# An antibody interface with an archaeal ArsR-type protein

An asparagine at the end of a target helix sits where the two antibody chains meet, making hydrogen bonds to both. It belongs to an HTH arsR-type domain-containing protein from Archaea, and the binder is an antibody Fv. All structures and shifts in binding described here are computational predictions, not observations.

Target sequence: MLKAKVFKALSDPVRLKILTHLRNGEKCVCEIVPYIGIPQPLVSRHLAILKRCGLVKNRKMGNRRLYFVTDPAIFKIIDAVNDDLLSALLKHAVEQIV

Starting design: VH: DVQLQESGPGLVKPSQSLSLTCSVTGYTSTSGTVENWIRQFPGNKLEWMGYIAGGRYPYYNPSLKNRVSITRDTSKNQFFLKLNSVTAEDTARYYCTRNISSSIYWGQGTLVTVSA VL: DIVMTQSQKFMSTSVGDRVSITCKASQNVDLELAWYQQKPGQSPKLLIYSATRRYTGVPDRFTGSGSGTDFTLTINNMKSEDLADYFCQQMDKSHRTFGAGTKLELK

Folding the sequences together gives this model.
Amino acid sequence: MLKAKVFKALSDPVRLKILTHLRNGEKCVCEIVPYIGIPQPLVSRHLAILKRCGLVKNRKMGNRRLYFVTDPAIFKIIDAVNDDLLSALLKHAVEQIV
Amino acid sequence: DVQLQESGPGLVKPSQSLSLTCSVTGYTSTSGTVENWIRQFPGNKLEWMGYIAGGRYPYYNPSLKNRVSITRDTSKNQFFLKLNSVTAEDTARYYCTRNISSSIYWGQGTLVTVSA
Amino acid sequence: DIVMTQSQKFMSTSVGDRVSITCKASQNVDLELAWYQQKPGQSPKLLIYSATRRYTGVPDRFTGSGSGTDFTLTINNMKSEDLADYFCQQMDKSHRTFGAGTKLELK
């Protein structure tokens, strides 16, 4: 697994939001869709991308399919991009325009 | 019905280790469940101590990471807290919780007093 | 660490009032915010998850609102059974944190 494939999977606001929602344990699509607020086919496509990359898995529970994060260590990477860093990067980007 | 029950000694001496067990009935641990330990101090302040995800990936409160250990025994449907080098400041009611989908299940809590 | 601030430790209120309890996060936590109710001698009970969604069995008079850093729990038509401690908890970061709580009391 190349690092670039992992970062490519993370480089989408919807997929980051899905992962953050799953940080607190498994969720069904029925819970993820309303949380994300976009149509179910688009949520399912994002989940498929995360699944193919190995960031999430699913399992059956009755008639529902529950998604969960395979290795929560991914959140160490996501959380490293914190508000302080984002503010600093934005400041530097704005300074370059002047 | 999912039920959680904390067990362990109610009194621990300073510098020793606190060990607690959470026994779960009604839903078996899976790769998708998340198990937490939370404590409530005198004065009602709540502190998240850590969780274990999928039975393999513990994550701890940074203020406790050098002292805290959380593990799970899926075959017994149990998970455990160990807190090393306790002091009187660790006196609290300790809760275990489990996240299943949008539900968060809490145990009844067990009081642990740290005193000589 | 994400600090969760509940600015009011105690709130005096009357039956029938509309009560609003606030919680402010020191960093953006998106919608990953829960509200709990705790009565004396009981464990905390989940009221609101994902900032705005009522947990199963929670009366309609409880409403969660907000996103990002500013969150509110509103109790419309307060009842005597709603006298309790109320806590917020952020669940956006691996290191969860709680607010210090707000105790709701009768005048």

Numbering runs sequentially along each chain. The asparagine is target Asn24, followed by a loop carrying Glu26. Each trial modifies the working design, the best one so far.

## The Glu26 loop and its surroundings

Trial 1 makes heavy-chain p.Thr30Trp/p.Ser101Asp, and predicted affinity is far lower. No reliable structure emerges. Originally, Thr30 in CDR-H1 rests against target Arg59, while Ser101 in CDR-H3 hydrogen-bonds to target Glu31. Aspartate might repel that glutamate, or tryptophan might be too bulky.

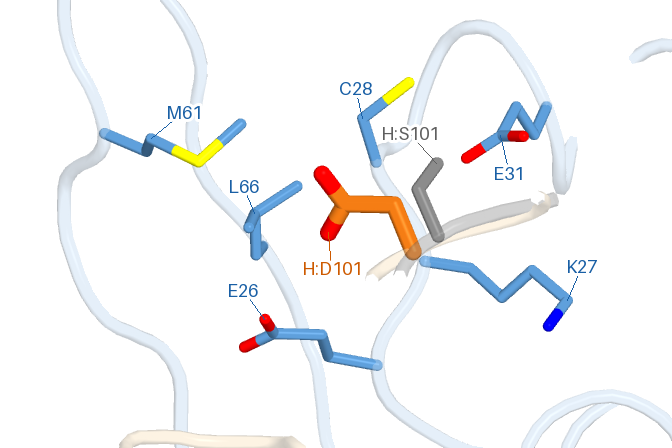
Heavy-chain p.Ser101Asp overlaid on the earlier pose, with the old side chain gray, the new one orange, and target residues including Glu26, Lys27 and Glu31 blue. Each close-up shows one of several predicted models, with close polar atoms joined by dashes; only those that persist from model to model count as bonds in the text.

Trial 2, heavy-chain p.Ala53Tyr, ranks far better and becomes the working design. In CDR-H2, alanine touches only target Pro72. Tyrosine also lies against target Arg23, Gly25 and Val69, and hydrogen-bonds to the backbone of Leu22 and Val69. Its ring probably fills a recess while its hydroxyl satisfies backbone polar groups.

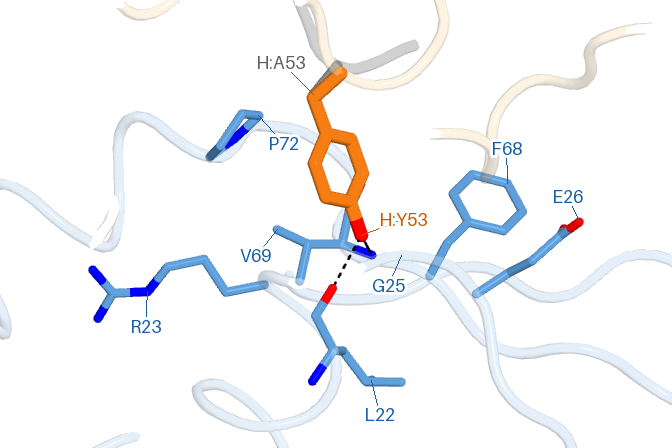
Heavy-chain p.Ala53Tyr among target Leu22, Arg23, Gly25, Val69 and Pro72.

Trial 3 combines heavy-chain p.Tyr27Arg/p.Gly32Leu with light-chain p.Leu31Phe/p.Lys93Leu and is predicted to be very harmful. Beforehand, heavy-chain Tyr27 hydrogen-bonds to target Glu26 and Arg59, and Gly32 pairs backbones with Glu26. Light-chain Leu31 contacts target Tyr35, while Lys93 only grazes the surface. The variant cannot be placed reliably, so the cause remains open.

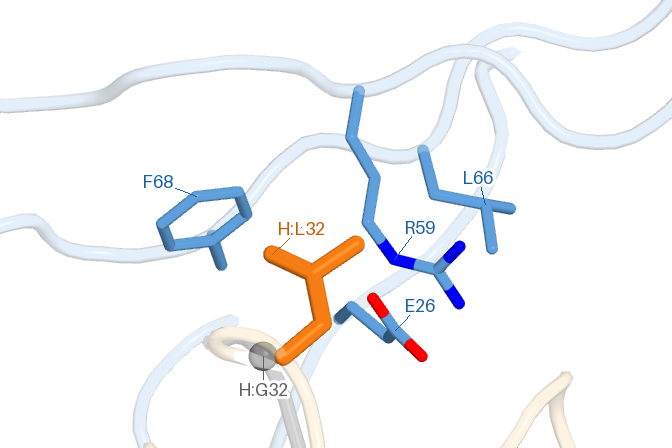
Heavy-chain p.Gly32Leu overlaid on the earlier pose, near target Glu26, Arg59 and Phe68.

Trial 4 combines heavy-chain p.Ser31Ile/p.Ser101Gly with light-chain p.Met91Thr/p.Asp92Tyr. Predicted affinity is about the same, and the set is not kept. Heavy-chain Ile31 reaches target Arg59 as well as Phe68. Light-chain Tyr92 gains target Thr20, and Thr91 stays on target Asn24. However, heavy-chain Gly101 loses the hydrogen bond to target Glu31, and Tyr27 and Thr30 lose theirs to target Glu26. Gains and losses may cancel.

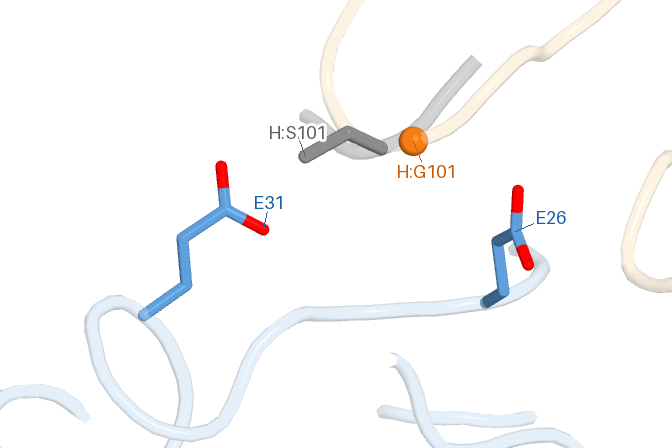
Heavy-chain p.Ser101Gly beside target Glu26 and Glu31.

## The surface around Pro72 and Arg23

Trial 5 pairs heavy-chain p.Tyr57Phe with light-chain p.Ser94Gln. Predicted affinity increases, and both enter the working design. Phe57 keeps the packing against target Asp71 and Pro72, suggesting that the hydroxyl is dispensable. In CDR-L3, the longer Gln94 preserves a hydrogen bond to target Arg23 and adds packing against Arg23 and Phe75. Either change could supply the benefit.

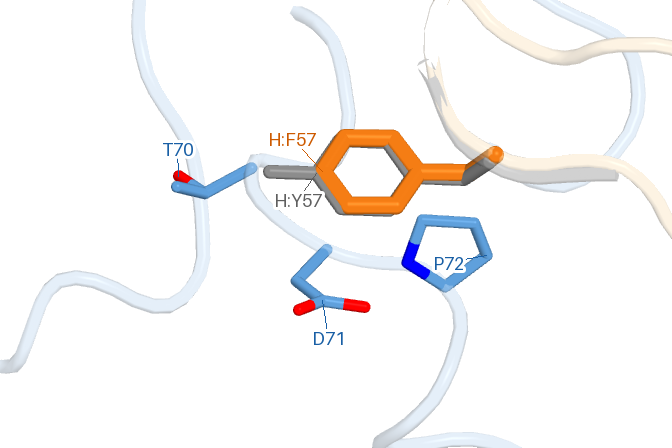
Heavy-chain p.Tyr57Phe beside target Thr70, Asp71 and Pro72.

Trial 6, heavy-chain p.Tyr53Ile, is computed to be strongly unfavorable. Isoleucine, like the original alanine, contacts only target Pro72. The hydrogen bonds to the target backbone vanish, as does light-chain Gln94's bond to target Arg23. Hydrophobicity alone apparently cannot replace tyrosine's reach and polar tip.

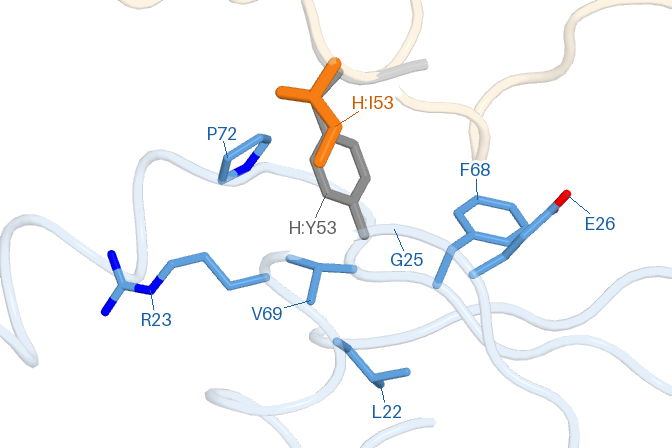
Heavy-chain p.Tyr53Ile among target Leu22, Arg23, Val69 and Pro72.

Trial 7 makes heavy-chain p.Tyr53Ala/p.Phe57Tyr/p.Ser101Gly with light-chain p.Gln94Ser and ranks far worse. This undoes the accepted changes, removing Tyr53's hydrogen bonds and Gln94's hold on target Arg23 and Phe75. Gly101 also gives up target Glu31. Given trials 2 and 6, losing Tyr53 probably explains much of the drop.

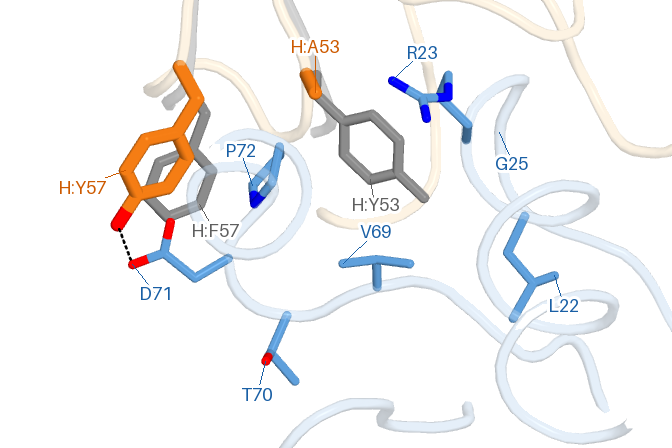
Heavy-chain p.Tyr53Ala/p.Phe57Tyr with target Leu22, Val69, Asp71 and Pro72.

Trial 8 introduces heavy-chain p.Gly54Asn, and predicted affinity decreases. Glycine has no lasting target contact, whereas asparagine touches target Phe68 and hydrogen-bonds to the Val69 backbone. Meanwhile, heavy-chain Thr30 loses its bond to target Glu26, and light-chain Gln94 its packing against target Arg23. Accommodating the side chain may cost more than its contacts return.

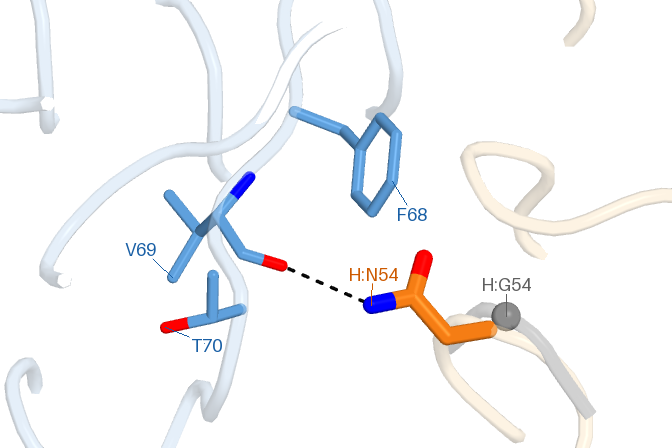
Heavy-chain p.Gly54Asn beside target Phe68, Val69 and Thr70.

## Between Glu26 and Phe68

Trial 9, heavy-chain p.Gly32Asp/p.Ser102Asn, is predicted to be very harmful. Asp32 forms salt bridges with target Lys57 and Arg59 but sits near the negative Glu26. Heavy-chain Tyr27 loses its bond to Arg59, and Ser31 leaves target Phe68. Asn102 merely touches target Glu31, where serine made hydrogen bonds. Repulsion and lost contacts could outweigh the salt bridges.

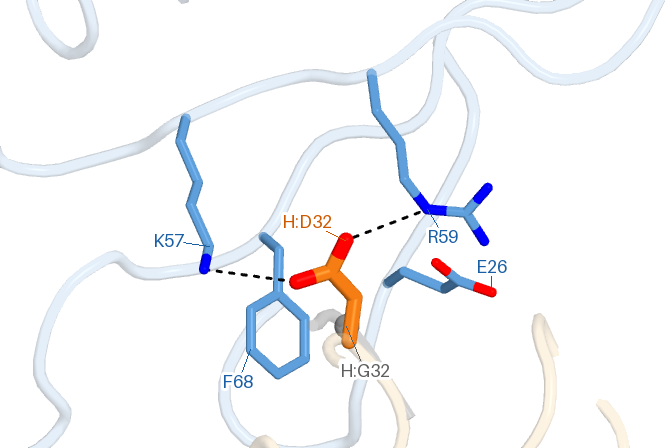
Heavy-chain p.Gly32Asp among target Glu26, Lys57, Arg59 and Phe68.

Trial 10 pairs heavy-chain p.Gly32Arg with light-chain p.Leu31Glu and ranks worse. Arg32 keeps the backbone bond and lies against target Glu26 and Phe68. Light-chain Glu31 stays on target Tyr35 and adds a salt bridge to target Lys17. Yet heavy-chain Tyr27 loses its hydrogen bonds and Ser31 its packing, suggesting that a side chain at position 32 disturbs CDR-H1 whichever charge it carries.

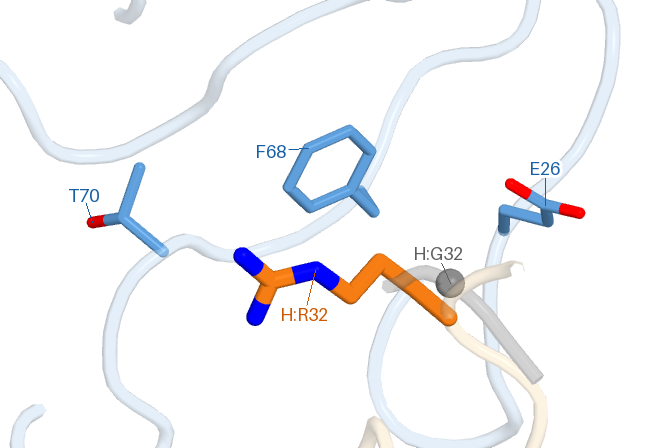
Heavy-chain p.Gly32Arg near target Glu26, Phe68 and Thr70.

## The helices facing the light chain

Trial 11 pairs heavy-chain p.Phe57Val with light-chain p.Gln94Thr, and predicted affinity is lower. Val57 retains target Pro72 but not Asp71. Thr94 hydrogen-bonds to target Arg23 and Asp79 but gives up packing against Arg23 and Phe75. Although heavy-chain Arg56 and Tyr59 gain bonds to the target backbone, the shorter side chains may cover this surface less well.

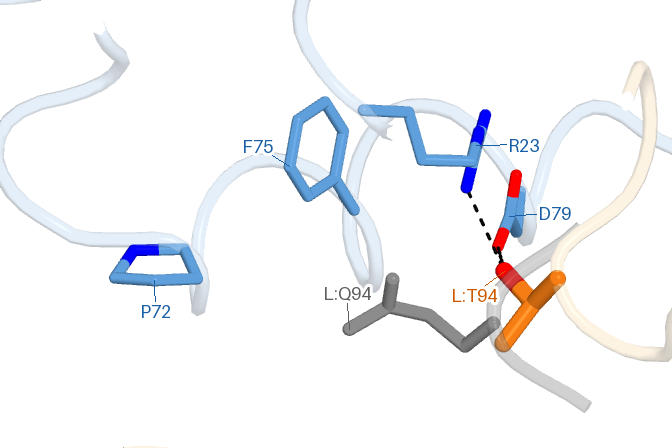
Light-chain p.Gln94Thr among target Arg23, Phe75 and Asp79.

Trial 12, light-chain p.Ser50Tyr/p.Gln94Pro, is computed to be strongly unfavorable. In CDR-L2, Tyr50 trades target Tyr35 for His21, Lys27 and a hydrogen bond to Glu31. Pro94 still touches target Arg23 but loses the hydrogen bond to it and the Phe75 contact. Light-chain Asp92 also loses its backbone bond to Arg23, which now lies near the like-charged light-chain Arg96. Proline may distort CDR-L3, though its effect is not isolated.

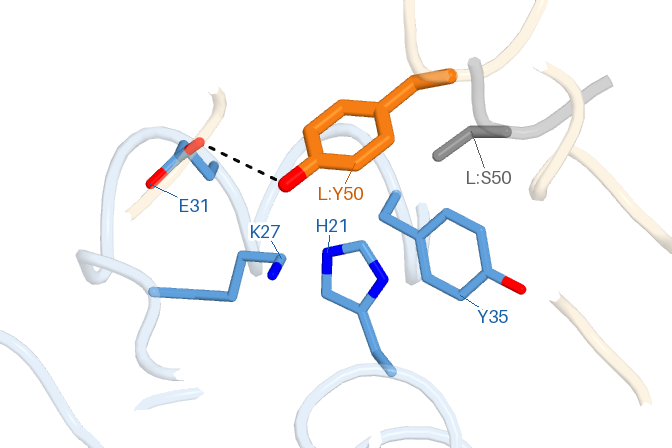
Light-chain p.Ser50Tyr among target His21, Lys27, Glu31 and Tyr35.

## The flanks near Arg59 and Thr20

Trial 13 makes heavy-chain p.Tyr27Ser with light-chain p.Lys93Gln, and predicted affinity decreases sharply. Ser27 no longer reaches target Glu26 or Arg59, and heavy-chain Thr30 loses both partners too. Light-chain position 93 remains marginal. A broader loosening of CDR-H1 may matter more than the missing tyrosine contacts themselves.

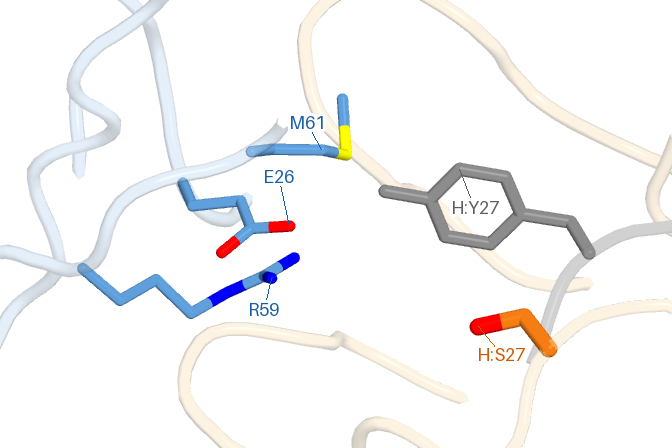
Heavy-chain p.Tyr27Ser near target Glu26, Arg59 and Met61.

Trial 14, heavy-chain p.Gly32Leu alone, ranks far worse. Leucine retains the backbone bond to target Glu26 and adds contact with Phe68, but heavy-chain Tyr27 and Thr30 lose their hydrogen bonds to the target. This isolated change supports the inference that glycine's small size or backbone freedom lets the loop settle.

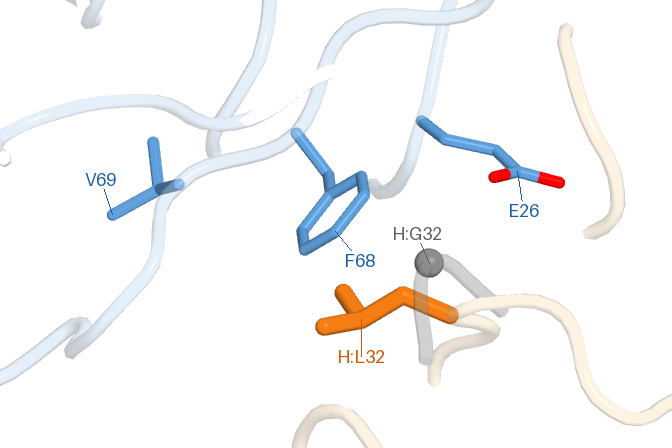
Heavy-chain p.Gly32Leu beside target Glu26, Phe68 and Val69.

Trial 15 combines heavy-chain p.Tyr27His/p.Ser31Val with light-chain p.Tyr55His/p.Asp92Tyr. The set is predicted to be helpful and is kept. Tyr92 preserves the backbone bond to target Arg23 and adds packing against Thr20, while Val31 offers target Phe68 a nonpolar partner. Heavy-chain Val34 gains target Asn24 and Gly25, and light-chain Glu32 gains Thr20.

Neither histidine makes lasting target contact. Tyr27's hydrogen bonds disappear, along with those from heavy-chain Ser101 to target Lys27 and light-chain Gln94 to target Arg23, but heavy-chain Thr30 stays engaged. Better packing may compensate, although no single change can take the credit.

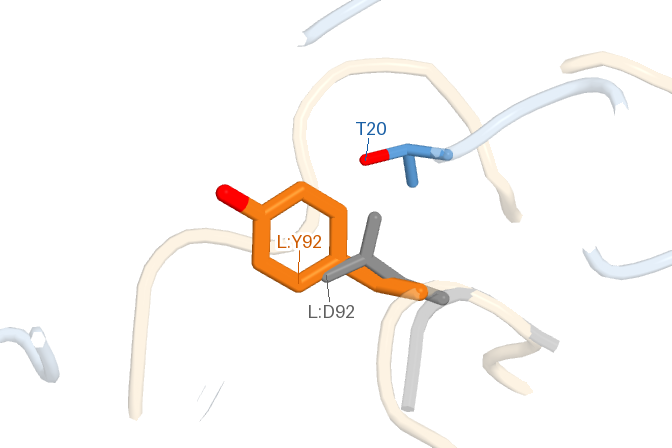
Light-chain p.Asp92Tyr beside target Thr20.

## The whole interface

This working design is the best overall, with predicted affinity far higher than at the start. It carries heavy-chain p.Tyr27His/p.Ser31Val/p.Ala53Tyr/p.Tyr57Phe and light-chain p.Tyr55His/p.Asp92Tyr/p.Ser94Gln.

Final design: VH: DVQLQESGPGLVKPSQSLSLTCSVTGHTSTVGTVENWIRQFPGNKLEWMGYIYGGRFPYYNPSLKNRVSITRDTSKNQFFLKLNSVTAEDTARYYCTRNISSSIYWGQGTLVTVSA VL: DIVMTQSQKFMSTSVGDRVSITCKASQNVDLELAWYQQKPGQSPKLLIYSATRRHTGVPDRFTGSGSGTDFTLTINNMKSEDLADYFCQQMYKQHRTFGAGTKLELK

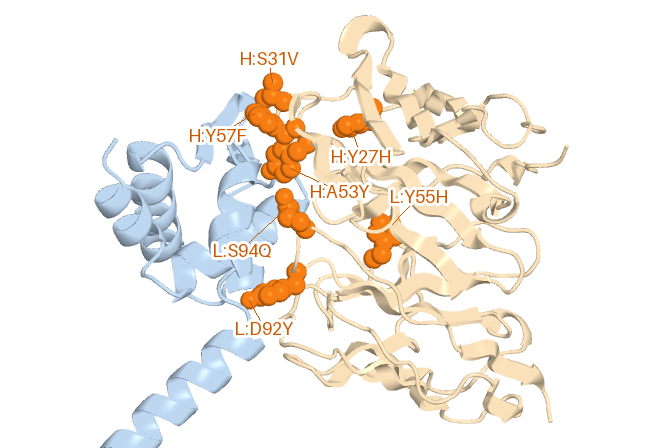
The final complex, with the target pale blue, the binder pale orange, and side chains that differ from the start as orange spheres.

The predictions most clearly favor tyrosine at heavy-chain 53, reaching the backbone of target Leu22 and Val69, and glycine at heavy-chain 32, against target Glu26. Evidence from combined changes supports phenylalanine at heavy-chain 57 over target Pro72 and the long, polar glutamine at light-chain 94 beside target Arg23 and Phe75. More tentatively, it supports valine at heavy-chain 31 and tyrosine at light-chain 92.

The favored designs also retain small hydroxyl side chains at heavy-chain 30, 101 and 102, near target Glu26 and Glu31. Heavy-chain Asn99 and light-chain Glu32 and Arg96 hydrogen-bond to target Asn24, though alternatives are untested.

The predictions argue against side chains at heavy-chain 32, alanine or isoleucine at 53, and asparagine at 54, and less certainly against proline at light-chain 94. On this surface, an added contact, even a salt bridge, has to be weighed against what its neighbors lose.